A minibinder against a peptidase A2 domain

The target is a peptidase A2 domain-containing protein from an unclassified Candidatus Omnitrophota bacterium. Its site consists mostly of loops, mixing charged and nonpolar residues, with one phenylalanine from a helix.

Target sequence: MAVTTFRYRREPSQAFGTTLRPIASVLLATSTARLEVAMYIDSGADMTLIPFHLGRSLGFRQRPTDRVLELSGISGAGVPYLLRTVRLRIGTRWLKIRLAWVLIEEVPLLLGRADLFPKCQILFDEHDERVLFTFRSGEMG

Starting binder, 66 residues: EEFYTLRFPSDNGELEFKVLEEYRNRDGELEYVAEIYFYSRRSGRRTYLSIQLVRKDDDGDYVFVD

Predicted starting complex, target first:
Amino acid sequence: MAVTTFRYRREPSQAFGTTLRPIASVLLATSTARLEVAMYIDSGADMTLIPFHLGRSLGFRQRPTDRVLELSGISGAGVPYLLRTVRLRIGTRWLKIRLAWVLIEEVPLLLGRADLFPKCQILFDEHDERVLFTFRSGEMG
Amino acid sequence: EEFYTLRFPSDNGELEFKVLEEYRNRDGELEYVAEIYFYSRRSGRRTYLSIQLVRKDDDGDYVFVD
């Protein structure tokens, strides 16, 4: 079994002064690009989200064959996105995931459930300010 | 205040744009610098997305410049 550990990050919070967030530093890759990004790990998110510019940097382009989908929020206003597939690396493990390429910039970088959470165990250890990903043993080469 | 519709399938909305500027490309065809919006039929609201380039295709429909 392979274990990868990330430290929680302290971030400003209007309500609490600072807050601890479980953030993983990961690679997102396509055939044309590879980007290291810090993503909030959110077990309440159905899918991974990236903002518009990040998808452009990964080589995504809007095409007439795309279908625009909506994310629902607390405000009730839909946020439009396009579905895309990328390669995701956490530690030494590569995964193929589907994500929401959100068509606005003002969205968090979220690492969500789809295609990721079934493949690993995630331990949120807030006392020690660490998050651990455990993947089943396998030779990657 | 005039909004144009991009040819873009969507279940419950449309991609729309407003023209900021127009110019001719090296082939003499018009391209538009445009503010892109999403109109949700569910909520009835327009949401600003981004600034992108738009052109007419051979069928006269508005599409993104690649």

All structures and changes in binding described here are computed, and none has been checked by measurement. Each mutant is built on, and compared with, the working design, the best one so far.

1. Glutamine in place of the binder's Phe8 is predicted to be a large improvement on the starting design. The phenylalanine lies against target Gln62, Arg63, Pro64, Asp66 and Val68. Glutamine keeps the last two contacts and hydrogen-bonds to the backbone of Arg63 and Asp66, while binder Pro9 settles against target Thr65 and Arg67. An amide probably suits this loop because it satisfies backbone groups that a ring can only cover. The mutation is kept.

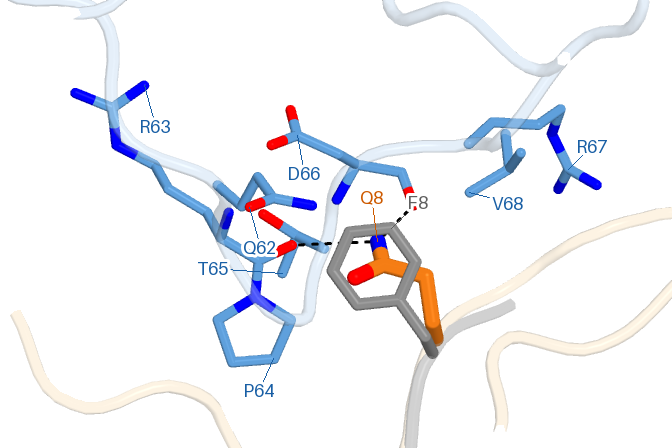
Glutamine (orange) in place of Phe8 (gray), with target residues Gln62 to Val68 (blue). Only one of the repeated predictions is pictured each time, with dashes for its possible hydrogen bonds; the description keeps to bonds found in a majority of the models.

2. With valine in place of the binder's Gln52, predicted binding trails that of the working design. Glutamine rests on target Phe52 and hydrogen-bonds to Gln62; the shorter, nonpolar valine makes no lasting contact. New contacts with target Gly78 elsewhere apparently do not compensate, and Gln52 stays.

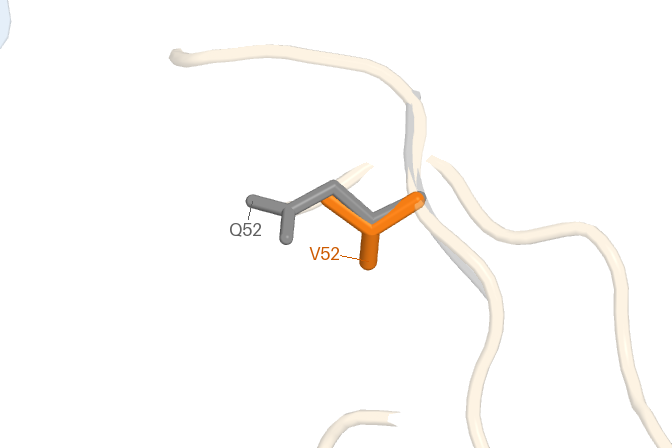
Valine in place of Gln52, with the earlier binder superimposed and no target residue near enough to draw.

3. With phenylalanine in place of the binder's Arg7, the modelled interface binds far worse. Both side chains only graze the target near Pro64, but the binder shifts and its Gln8 loses both backbone hydrogen bonds. The harm therefore seems indirect, and the mutation is dropped.

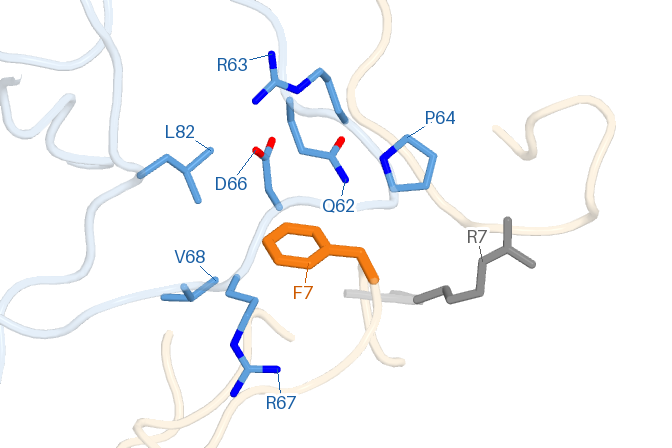
Phenylalanine in place of Arg7, near target Arg63 and Pro64.

4. Glutamate in place of the binder's Leu49 severely compromises predicted affinity. Leucine sits against target Pro80, Leu103 and Ile104, whereas the mutant has no reliable placement on the target. Burying a carboxylate on this nonpolar patch would be costly, which may explain the result. Leu49 stays.

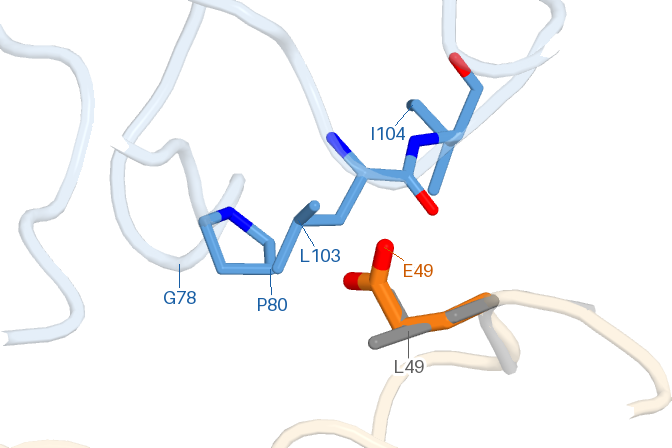
Glutamate in place of Leu49, overlaid on the earlier pose beside target Pro80, Leu103 and Ile104.

5. Threonine in place of the binder's Gln52 is expected to make it stick less tightly. The contacts with target Phe52 and Gln62 disappear, as with valine. Since threonine can form hydrogen bonds, the missing property is probably reach. The mutation is discarded.

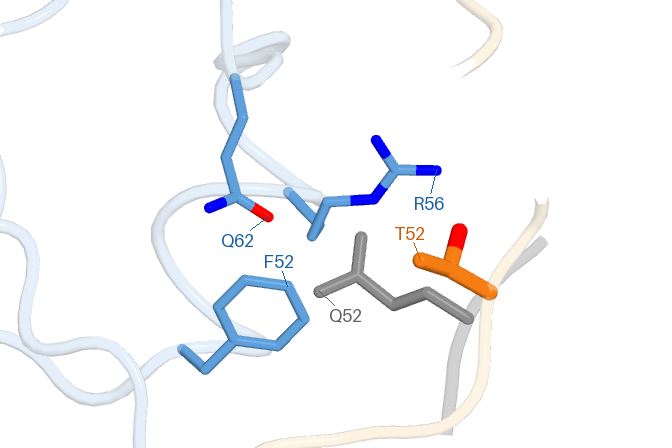
Threonine in place of Gln52, with target Phe52, Arg56 and Gln62.

6. Tryptophan in place of the binder's Tyr48 yields a predicted binder about equivalent to the working design. Either ring merely brushes target Ile104, so the larger one seems to find nothing more to cover. Tyrosine is retained.

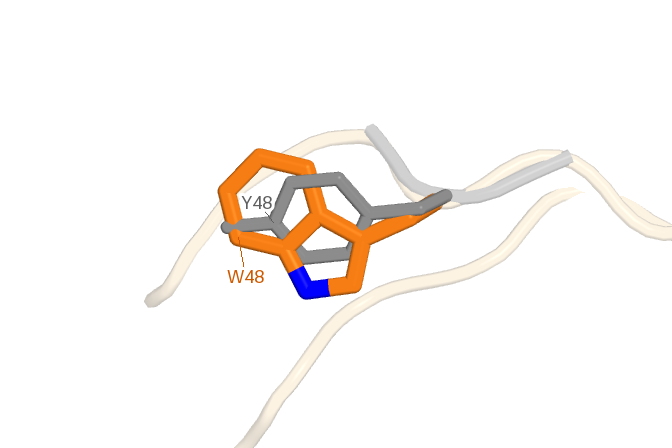
Tryptophan in place of Tyr48, with no target residue near enough to draw.

7. Proline in place of the binder's Ser50 is a computed improvement. Serine makes only marginal contact with target Phe52, while proline packs against it, although binder Leu49 slips off Ile104. Proline's nonpolar ring suits an aromatic partner and may also stiffen the binder's loop. It joins the working design.

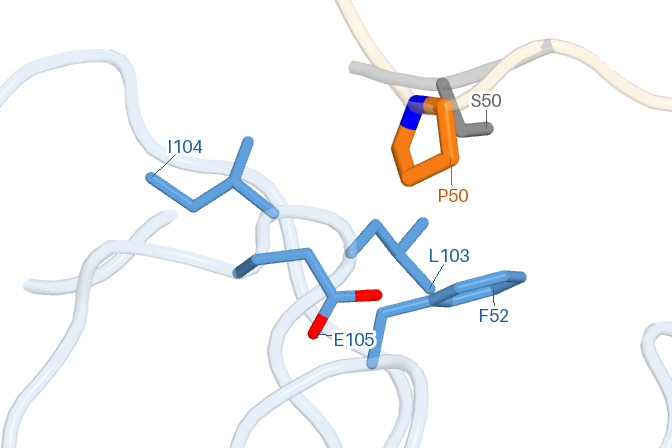
Proline in place of Ser50, with target Phe52, Leu103 and Ile104.

8. With isoleucine in place of the binder's Leu15, phenylalanine in place of Leu49 and asparagine in place of Asp66, predicted binding falls far behind. No dependable pose emerges. Of the original residues, only Leu49 is firmly engaged, on target Pro80 and Leu103. Crowding there is plausible but not isolated, and all three mutations are dropped.

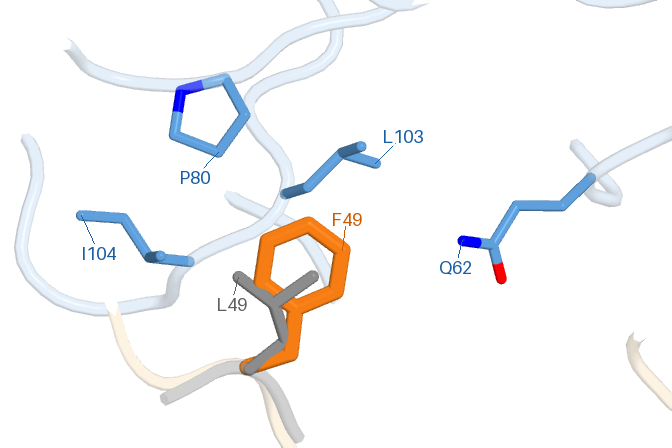
Phenylalanine in place of Leu49, with target Pro80, Leu103 and Ile104.

9. With serine in place of the binder's Pro9, tyrosine in place of Arg42 and tryptophan in place of Leu49, the interface is predicted to bind much worse. The mutant finds no convincing position. It gives up the proline that lines target Thr65 to Arg67, the salt bridge from Arg42 to target Glu70, and the leucine on the nonpolar patch. Any of these could matter, and the working design stands.

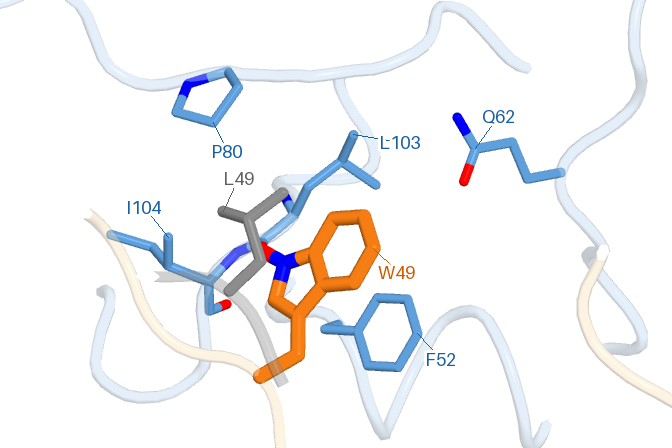
Tryptophan in place of Leu49, with target Phe52, Pro80, Leu103 and Ile104.

10. Lysine in place of the binder's Pro9, isoleucine in place of Thr47 and proline in place of Phe64 together sharply compromise modelled affinity. The pose becomes uncertain. Lysine might be repelled by target Arg67, isoleucine lacks the hydroxyl with which Thr47 can bond to the target's Gly78 backbone, and proline could distort the strand where Phe64 meets target Gln62. The causes cannot be separated, and none of the mutations is kept.

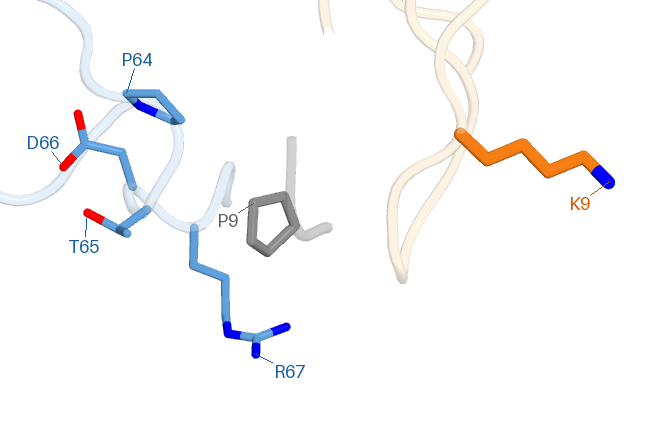
Lysine in place of Pro9, overlaid on the earlier pose beside target Pro64 to Arg67.

11. Alanine in place of the binder's Phe38 is expected to make it stick far less tightly. The ring spans target Val68, Glu70 and Pro80, and without it no credible complex is modelled. A methyl group is presumably too small to fill this space. The mutation is rejected.

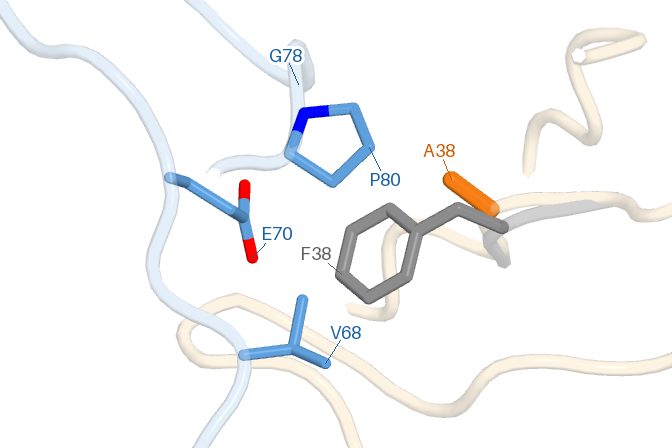
Alanine in place of Phe38, overlaid on the earlier pose beside target Val68, Glu70 and Pro80.

12. Lysine in place of the binder's Arg7, tyrosine in place of Phe38 and valine in place of Phe64 yield a tighter predicted binder. Lysine, like arginine, stays peripheral. Tyrosine preserves the ring's packing and adds a hydrogen bond to target Glu70, while valine touches target Arg63 and Pro64 as well as Gln62. Binder Gln8 gains hydrogen bonds to Gln62 and the Pro64 backbone, though Ser10 loses its bond to target Val68. No single mutation can be credited, and all three are carried forward.

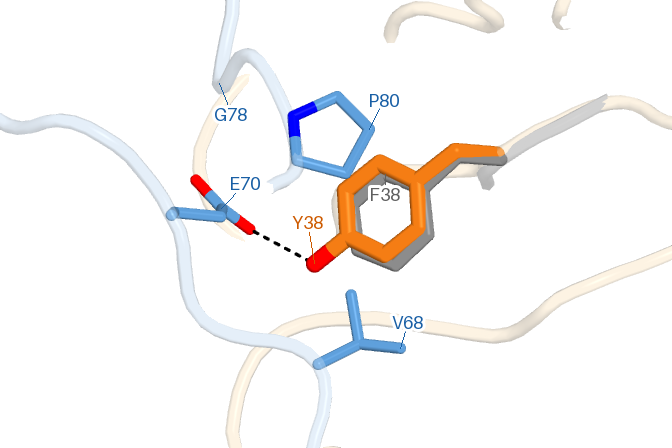
Tyrosine in place of Phe38, with target Val68, Glu70, Gly78 and Pro80.

13. Serine in place of the binder's Asp66 brings essentially no predicted change. Aspartate lies against target Arg63 and Pro64, whereas serine only skims Arg61 and Gln62. Binder Val64 also loses some packing as Leu15 gains contact with target Val68, so the changes may offset each other. Aspartate remains.

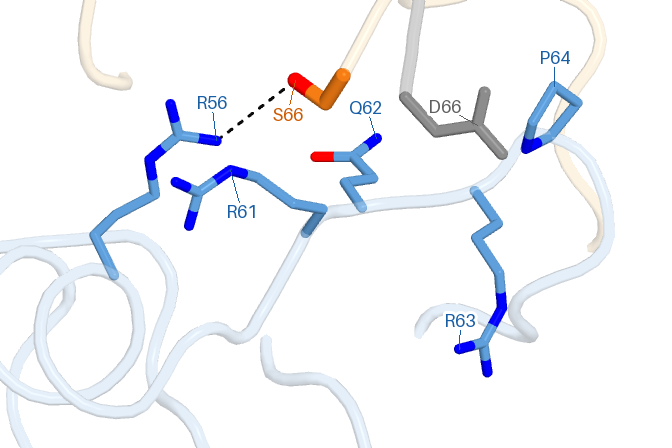
Serine in place of the binder's Asp66, with target Arg61 to Pro64.

14. With lysine in place of the binder's Tyr48, predicted binding surpasses that of the working design. Both residues scarcely reach target Ile104, and binder Ser43 loses its hold on target Ala77, so the contacts do not explain the gain. Lysine is adopted.

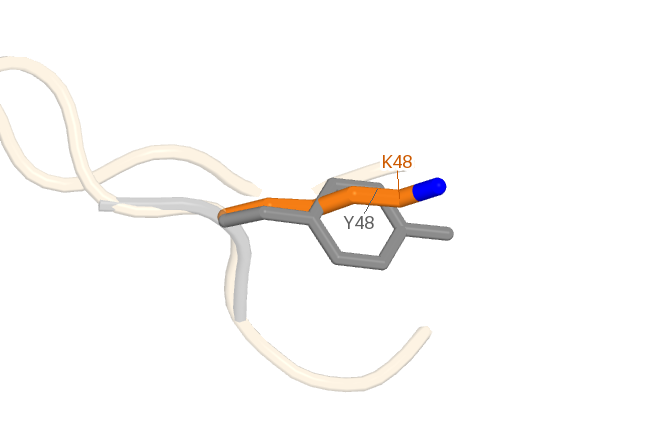
Lysine in place of Tyr48, with no target residue near enough to draw.

15. With glutamate in place of the binder's Asp11, serine in place of Asn12 and threonine in place of Val33, the modelled interface binds about the same. The salt bridge from Asp11 to target Arg67 and the packing of Asn12 on target Glu70 fade, and position 33 makes no steady contact either way. Binder Ser10 regains its bond to the Val68 backbone, perhaps compensating. The set is not kept.

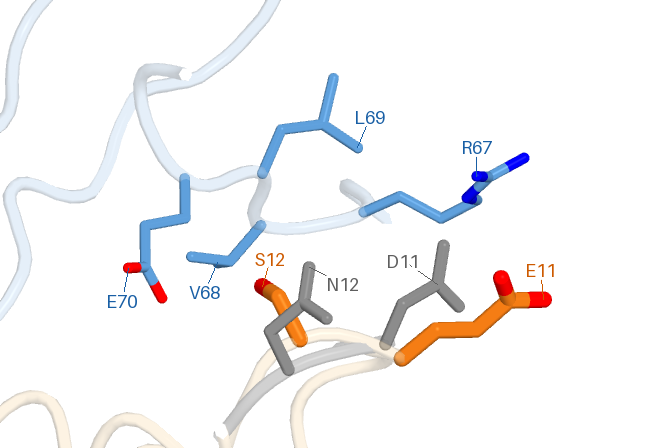
Glutamate in place of Asp11 and serine in place of Asn12, with target Arg67 to Glu70.

16. Alanine in place of the binder's Tyr38, phenylalanine in place of Pro50 and leucine in place of Val64 greatly reduce predicted affinity. No trustworthy pose remains. Alanine at 38 was damaging alone in mutant 11, so losing the ring may suffice, leaving the other two mutations unjudged. All are dropped.

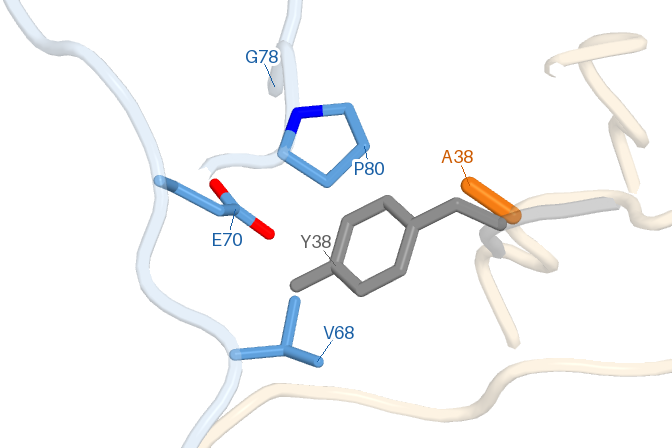
Alanine in place of Tyr38, overlaid on the earlier pose beside target Val68, Glu70 and Pro80.

17. With threonine in place of its Ser43, the binder is expected to stick much as before. Threonine turns a glancing contact with target Ala77 into packing and a backbone hydrogen bond. As mutant 14 also suggests, this contact seems to count for little. Serine stays.

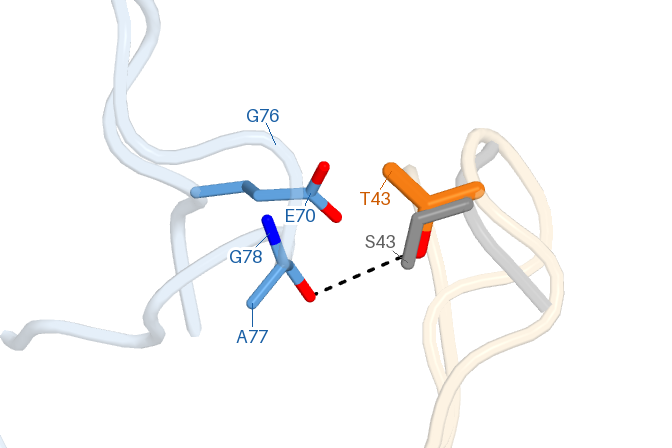
Threonine in place of Ser43, with target Gly76, Ala77 and Gly78.

18. Arginine in place of the binder's Lys48 yields a comparable predicted binder. Both are long, positively charged and only just in touch with target Ile104. Charge may matter more here than shape, though no contact demonstrates this. Lysine is retained.

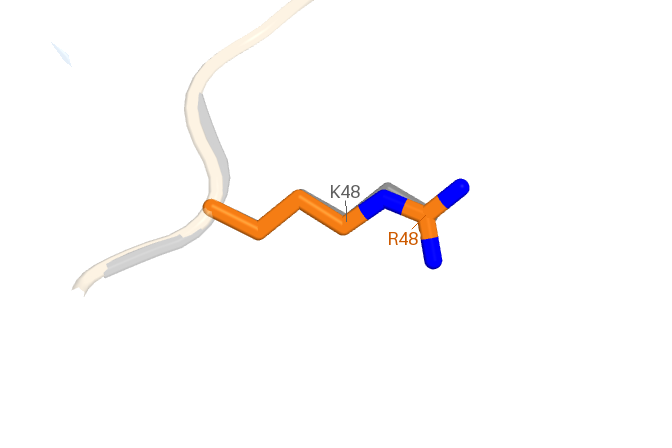
Arginine in place of Lys48, with no target residue near enough to draw.

19. Aspartate in place of the binder's Leu49 is a large predicted regression. Leucine's fit against target Pro80 and Leu103 gives way to an unresolved pose. As with glutamate, an acid appears ill suited to this patch, and leucine stays.

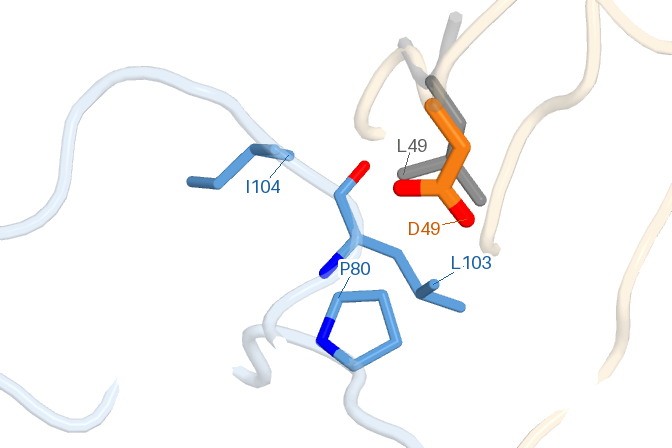
Aspartate in place of Leu49, overlaid on the earlier pose beside target Pro80, Leu103 and Ile104.

The best design is mutant 14, which carries Lys7, Gln8, Tyr38, Lys48, Pro50 and Val64. Its interface is modelled with confidence, and it is predicted to bind far better than the starting design.

Final binder: EEFYTLKQPSDNGELEFKVLEEYRNRDGELEYVAEIYYYSRRSGRRTKLPIQLVRKDDDGDYVVVD

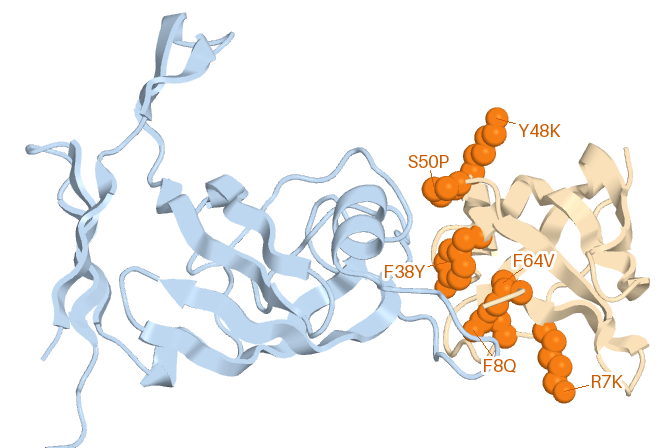
The final complex, with the target pale blue, the binder pale orange and side chains that differ from the start as orange spheres.

Against this target, the predictions favor polar groups toward exposed loop backbone and nonpolar side chains on the hydrophobic patches. Binder position 8 does best with glutamine, bonding along target Gln62 to Asp66, with Pro9 packed alongside. Position 38 calls for an aromatic ring over target Val68 and Pro80; tyrosine there also joins binder Ser40 and Arg42 in engaging target Glu70. Position 49 favors leucine on target Pro80 and Leu103, position 50 proline against target Phe52, and position 52 a polar side chain long enough to reach target Gln62. Lysine or arginine is preferred at 48, for reasons the contacts leave open.

The predictions argue against acids at binder position 49, alanine at 38, short branched residues at 52 and phenylalanine at 7. Aromatic residues at 49 are also suspect, although they were tried only alongside other mutations.